Mutating a nanobody against the chaperone FliS

The target is the flagellar secretion chaperone FliS from a Thermoleophilia bacterium, possibly a single domain of it: MMQPGHNAYQASAIETASPEQLTLMCYDGALKFMRRAVLGLEANDLAKLSENTGRAQAIINELNITLNMEAGGEIARNLRDIYLFVNRHMSQGAMKRDAQHLTEAMELIQGLRDSWAQAMNLGAAAA

The starting binder is a nanobody, numbered sequentially along its chain: DVQLQASGGGSVQAGGSLRLSCVASQNISDFELLGWYRQVPGSQRERVALIVNTLITYAGSVEGRFTISRDNAKNSIYLQMNNLKPEDSAVYYCRASGDNDYWGQGTQVTVSS

A model of the two together, with the target as the first chain:
Amino acid sequence: MMQPGHNAYQASAIETASPEQLTLMCYDGALKFMRRAVLGLEANDLAKLSENTGRAQAIINELNITLNMEAGGEIARNLRDIYLFVNRHMSQGAMKRDAQHLTEAMELIQGLRDSWAQAMNLGAAAA
Amino acid sequence: DVQLQASGGGSVQAGGSLRLSCVASQNISDFELLGWYRQVPGSQRERVALIVNTLITYAGSVEGRFTISRDNAKNSIYLQMNNLKPEDSAVYYCRASGDNDYWGQGTQVTVSS
Repeated sequence: MMQPGHNAYQASAIETASPEQLTLMCYDGALKFMRRAVLGLEANDLAKLSENTGRAQAIINELNITLNMEAGGEIARNLRDIYLFVNRHMSQGAMKRDAQHLTEAMELIQGLRDSWAQAMNLGAAAA
Repeated sequence: DVQLQASGGGSVQAGGSLRLSCVASQNISDFELLGWYRQVPGSQRERVALIVNTLITYAGSVEGRFTISRDNAKNSIYLQMNNLKPEDSAVYYCRASGDNDYWGQGTQVTVSS
């Protein structure tokens, strides 16, 4: 089974990565699996669609759990709502074999990923 | 049972602007996803802009030129379209989605060179 950053390389990066880098890696990983899920649907490969949807959702669930461990407020609640929506939307897309739901979910995560990366590049580490 | 009425389309020269409006028959705060899509005859409907909670996203071809917004008091969704190009010509549909998925009837936008 192929996985992003599998084996020793991925494990090493995780152990040394900052919380901000780990979040970015999660966004990138989720996007990779979402793209593979879309490819699976387009190829009428239900196993590929199902497996990659589940892997993306697992990463989104981890992002959601991490929000519970940080100071909350309105921003954390908004991100949680978006993560929950994304997972529901992906489930509907996979169940209905609807590429529009999958690509909509992917666009939302891409938007969050780009915002996070921009903040990291400006040197705005978590305060 | 939910109706969306799209309006504001028309003809405009390249470089011009239009503002699309979509009025819902119930509170738009009841929906998780609000959006604008467009379709050229014979093609698939294309996503233009979405609002989910506080997150707003745009198709790359319109980013920087189009702005989606909402006015909960007026139960309305808007799409401000600036610096219009001929490739923006399409029927534009608004969307509101929650437990059910609702679409407006469409409004034609035509951009001439």

All structures and binding effects described here are computed predictions, not measurements.

The first mutant carries Leu55Ile in the binder's CDR2, where leucine packs against the target's Ile82, Leu108 and Leu112. Against the running best, at this point the starting design, the variant loses heavily on predicted affinity. No reliable bound arrangement emerges. Isoleucine is just as hydrophobic but branches closer to the backbone, so this patch probably demands a particular shape.

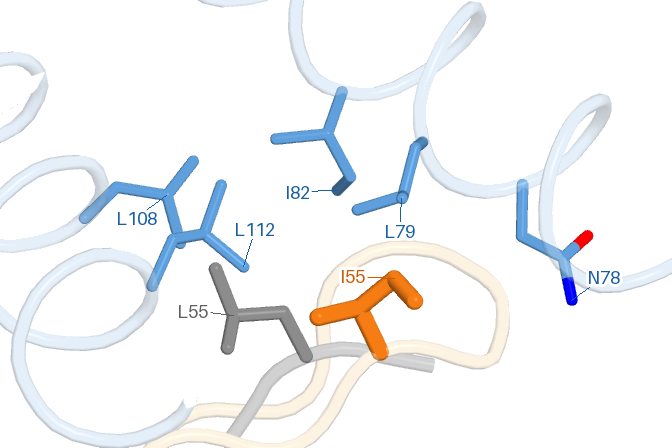
Leu55Ile beside the target's Asn78, Leu79, Ile82, Leu108 and Leu112, with the old side chain gray, the new one orange and target residues blue. Throughout, dashed lines are the polar contacts of just the one model drawn; a bond that most other predictions lack is treated as absent in the text.

Thr54Asp changes the neighboring CDR2 residue, which only grazes the target's Asn78. With this mutation, the binder is predicted to end up binding much worse, and its placement becomes uncertain. So slight a contact hardly explains the loss, though aspartate might disturb the loop or bring an unwelcome charge.

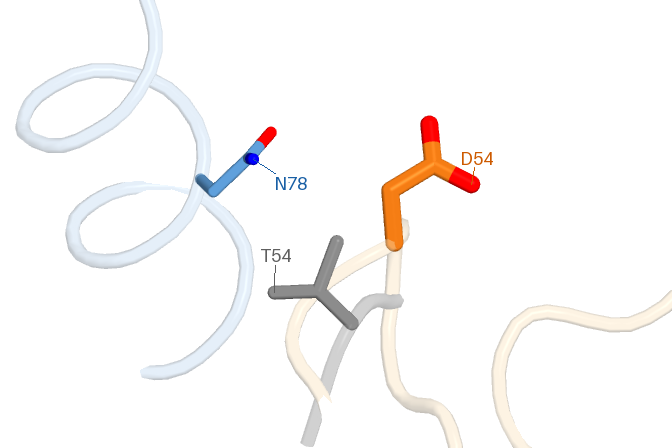
Thr54Asp with the target's Asn78.

Leu50Arg replaces a CDR2 leucine that rests against the target's Glu104. In terms of predicted binding, it is a large step backward from the running best. The model cannot settle on a complex. Arginine could in principle pair with glutamate, but a long, charged side chain may not fit the space that leucine fills.

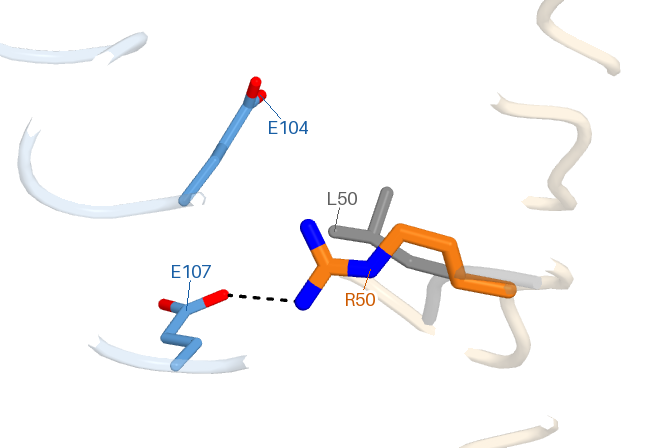
Leu50Arg with the target's Glu104 and Glu107.

Leu50Val puts a smaller hydrophobic residue in place of the same leucine against the target's Glu104. Relative to the running best, it is likely to be very detrimental to binding. Again there is no dependable pose. Taken with the arginine result, this suggests that binder position 50 needs leucine's reach and shape as well as its nonpolar character.

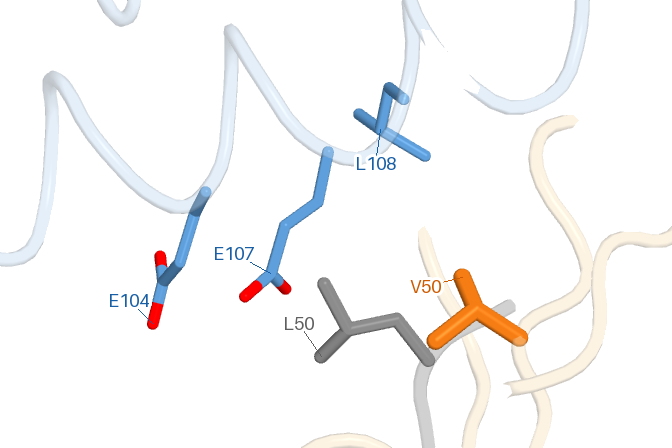
Leu50Val with the target's Glu104, Glu107 and Leu108.

Asp101Glu lengthens an acidic side chain in the binder's CDR3 that has no consistent contact with the target. Next to the running best, this variant is predicted to bind better. The glutamate makes no lasting contact either, so the interface offers no explanation for the gain. The mutation is carried forward in the new running best.

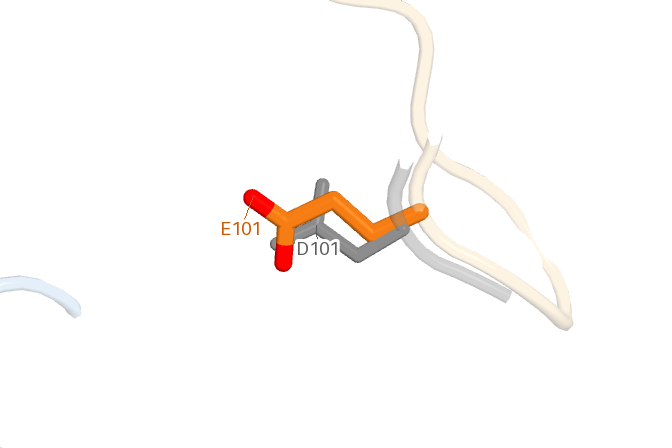
Asp101Glu, with no target residue close enough to be drawn.

Arg95Asn alters the CDR3 arginine that forms a salt bridge with the target's Glu104. Against the running best, the mutant loses by a wide margin on computed affinity. No convincing complex is found. Asparagine is short and neutral and cannot replace the charge pair, which is probably one of the anchors of the interface.

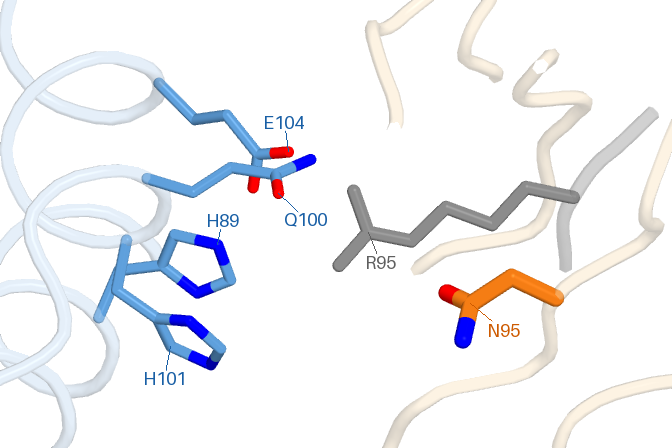
Arg95Asn with the target's His89, Gln100, His101 and Glu104.

Thr54Asp is now tried in the binder carrying Glu101, where the threonine packs against the target's Asn78. The binder is expected to end up binding far worse than the running best, without a well-defined position on the target. The same result in both backgrounds suggests that aspartate suits this part of CDR2 poorly, though the cause remains unclear.

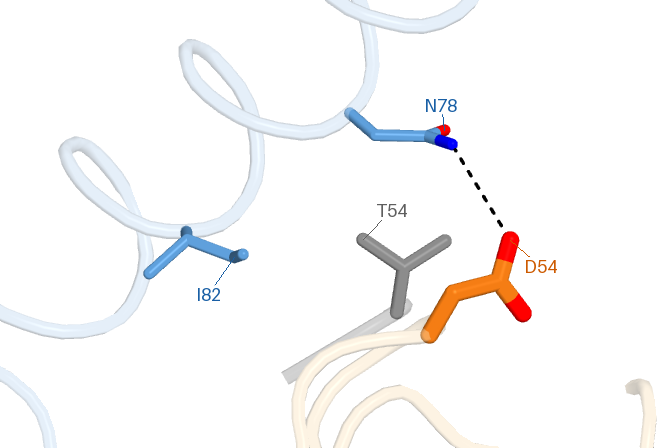
Thr54Asp with the target's Asn78 and Ile82.

Glu32Lys reverses a charge in the binder's CDR1, where glutamate lies against the target's Phe85 and forms a salt bridge with its Arg88. In terms of modelled binding, this is an improvement over the running best. Lysine keeps the contact with Phe85, plausibly through the nonpolar stretch of its side chain, and gives up the salt bridge. The contacts do not explain the gain, but that bridge appears dispensable, as exposed charge pairs often are. Lys32 joins Glu101 in the running best.

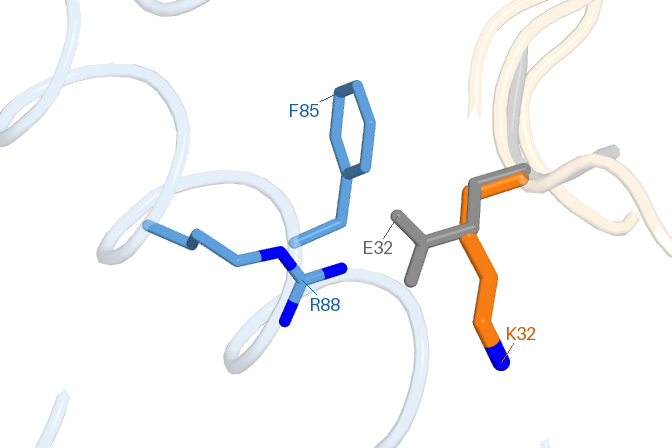
Glu32Lys with the target's Phe85 and Arg88.

Asn53Tyr changes a CDR2 residue that nestles against the target's Asn78 and Ile82 and hydrogen bonds to its Asp81. Relative to the running best, it is predicted to be strongly detrimental to binding. No trustworthy pose results. The aromatic ring may be too bulky for a spot that fits asparagine's compact amide.

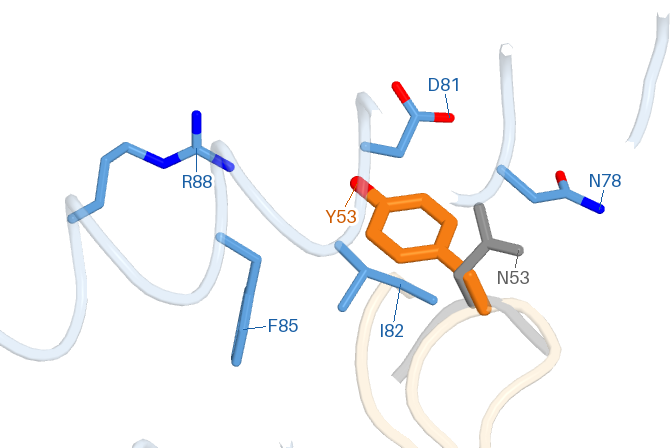
Asn53Tyr with the target's Asn78, Asp81, Ile82, Phe85 and Arg88.

Leu55Ala shortens the CDR2 leucine, which in the running best touches the target's Ile82, Leu108, Gly111 and Leu112. Next to that design, the variant is predicted to bind far worse, and it cannot be placed with confidence. A methyl group would leave much of the hydrophobic patch uncovered. As with isoleucine, being nonpolar seems insufficient without leucine's fit.

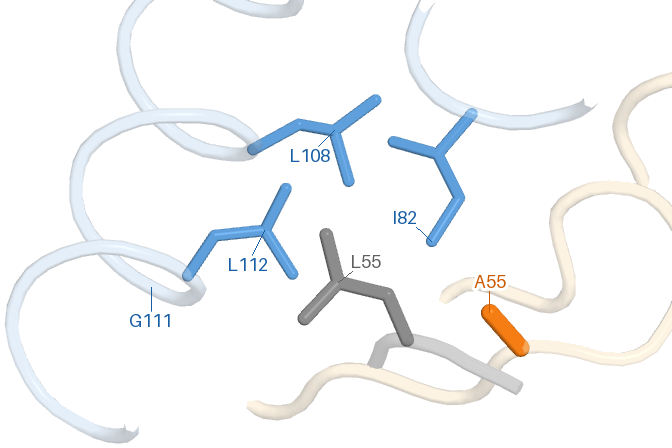
Leu55Ala with the target's Ile82, Leu108, Gly111 and Leu112.

Leu33Tyr enlarges a CDR1 residue that packs against the target's Phe85. Against the running best, this mutant loses substantially on predicted affinity. The tyrosine touches the target's Phe85 and Asp81 and hydrogen bonds to the backbone of Asp81, but the whole binder shifts. Its Tyr37 gains packing on the target's Glu104, and its Arg47 and Leu50 reach the target's Leu108. Meanwhile, the binder's Lys32 leaves Phe85, and its framework Arg47 loses both packing and a salt bridge with the target's Glu107. Making room for the ring probably costs more than the new contacts return.

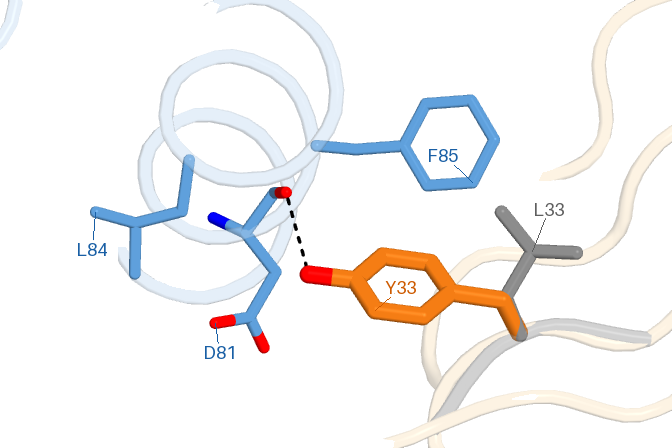
Leu33Tyr with the target's Asp81, Leu84 and Phe85, the old binder laid onto the new pose.

Ser97Glu changes a CDR3 serine that has no regular contact with the target. With this mutation, the binder is predicted to end up binding better than the running best. The glutamate packs against the target's His101 and hydrogen bonds to it, while the binder's Glu101 gains a hydrogen bond to the target's Gln100. These additions apparently outweigh any repulsion between the new glutamate and the target's nearby Glu104. Glu97 is kept alongside Lys32 and Glu101.

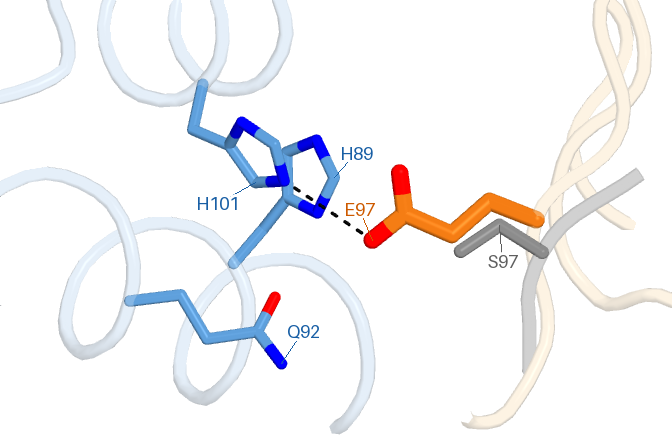
Ser97Glu with the target's His89, Gln92 and His101.

Leu33Gly removes the CDR1 side chain that sits against the target's Phe85. In terms of predicted binding, it is a major step backward from the running best. Glycine scarcely reaches Phe85, and the binder's Glu97 and Glu101 lose their hydrogen bonds to the target's His101 and Gln100. The binder's Arg47 moves its packing from the target's Glu107 to Glu104, its Val52 picks up the target's Ile82, and its Asn53 hydrogen bonds to the target's Asn78. Since both tyrosine and glycine unsettle contacts elsewhere, leucine seems to be the size that seats the binder well.

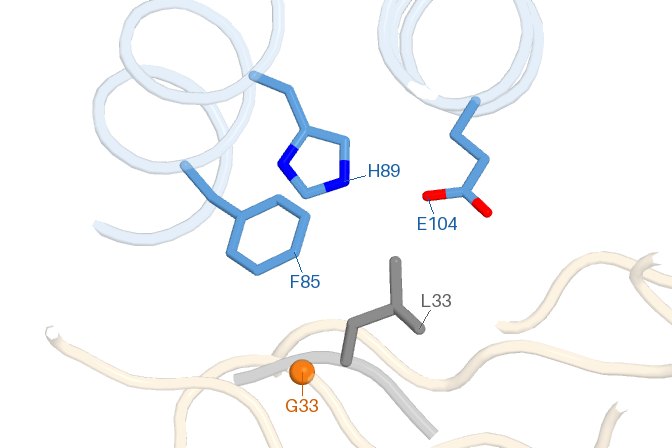
Leu33Gly with the target's Phe85, His89 and Glu104.

Glu97Tyr replaces the CDR3 glutamate that packs against and hydrogen bonds to the target's His101, close to the like charge of the target's Glu104. Relative to the running best, it is likely to be highly detrimental to binding. Tyrosine keeps both interactions with His101 and also reaches the target's Phe85 and His89. However, the binder's Leu50 comes away from the target's Glu104, and its Glu101 loses the hydrogen bond to the target's Gln100. The ring may add local contact at the expense of the surrounding fit.

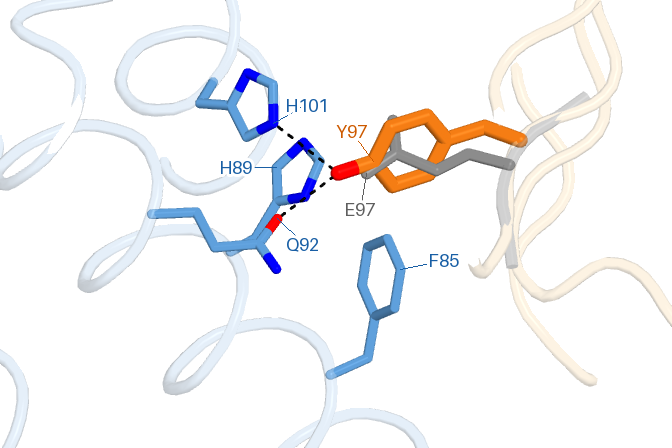
Glu97Tyr with the target's Phe85, His89, Gln92 and His101.

Asn53Ser shrinks the CDR2 asparagine, which now packs against the target's Asn78 and Ile82. Next to the running best, the variant is computed to bind much worse. Serine still touches Ile82 and makes a hydrogen bond to Asn78 in place of the packing. That modest change does not readily explain so large a loss, although together with the tyrosine result it suggests that asparagine's size and shape matter.

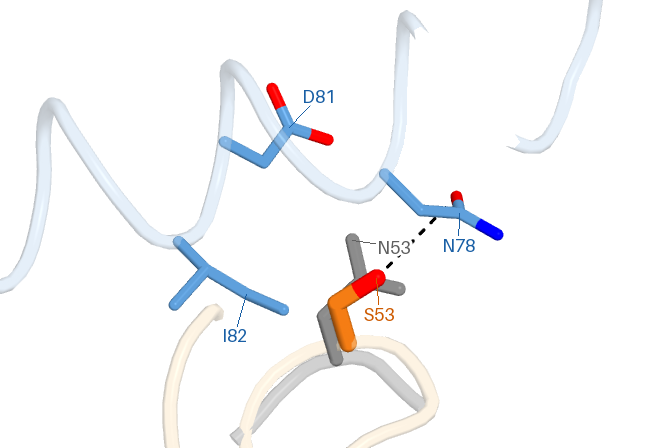
Asn53Ser with the target's Asn78, Asp81 and Ile82.

Leu55Arg puts a charge where the CDR2 leucine covers the target's Ile82, Leu108, Gly111 and Leu112. Against the running best, this mutant loses heavily on predicted affinity. Arginine still touches Gly111 and forms a salt bridge with the target's Asp114, but leaves the hydrophobic side chains. The binder's Arg47, Leu50 and Asn53 also lose their packing on the target's Glu107, Glu104 and Asn78, respectively. A new charge pair seems a poor exchange for leucine's fit in this patch.

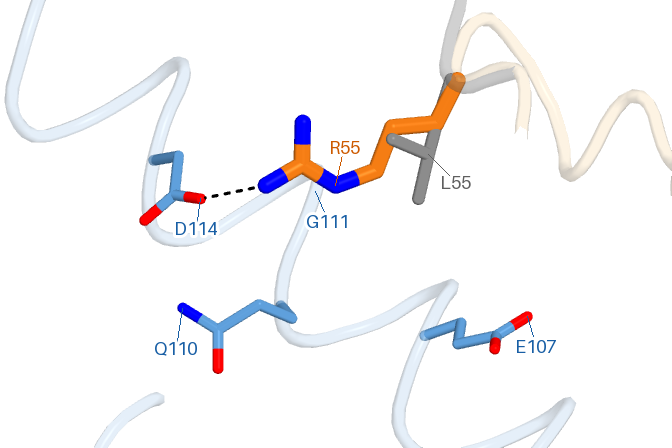
Leu55Arg with the target's Glu107, Gln110, Gly111 and Asp114, the old binder laid onto the new pose.

The best design overall combines Glu32Lys, Ser97Glu and Asp101Glu. It has a confidently modelled interface and is predicted to bind far better than the starting nanobody.

Its sequence is: DVQLQASGGGSVQAGGSLRLSCVASQNISDFKLLGWYRQVPGSQRERVALIVNTLITYAGSVEGRFTISRDNAKNSIYLQMNNLKPEDSAVYYCRAEGDNEYWGQGTQVTVSS

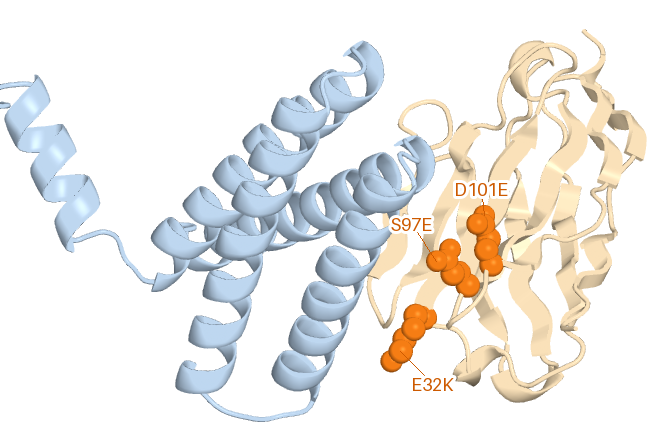
The whole final complex, with the target pale blue, the binder pale orange and the side chains that differ from the start as orange spheres.

On this helical face of FliS, the predictions favor closely fitted hydrophobic side chains. The binder's Leu55 covers the target's Ile82, Leu108, Gly111 and Leu112, its Leu33 meets the target's Phe85, and its Leu50 lies against the target's Glu104. Leucine is preferred over every alternative tried at these positions. Nearby, the predictions favor the compact Asn53 against the target's Asn78 and Ile82, and threonine over aspartate at binder position 54. The binder's Val52 and Thr57 add packing on the target's Leu108, and Val52 also on Phe85, but neither is varied here.

The favored polar contacts center on the target's acidic residues. Its Glu104 takes a salt bridge from the binder's Arg95 and a hydrogen bond from the binder's Tyr37, while its Glu107 pairs with the binder's Arg47. Of these binder residues, only Arg95 is tested by mutation. The predicted gains come from positions with little or dispensable contact at the start: glutamates at binder positions 97 and 101, which end up reaching the target's His101 and Gln100, and lysine at binder position 32.

The predictions argue against reshaping, shrinking or charging the interface leucines, removing the charge at binder position 95, and placing tyrosine at binder positions 33, 53 or 97. A new hydrogen bond or salt bridge is not favored when it comes at the cost of the packing around it.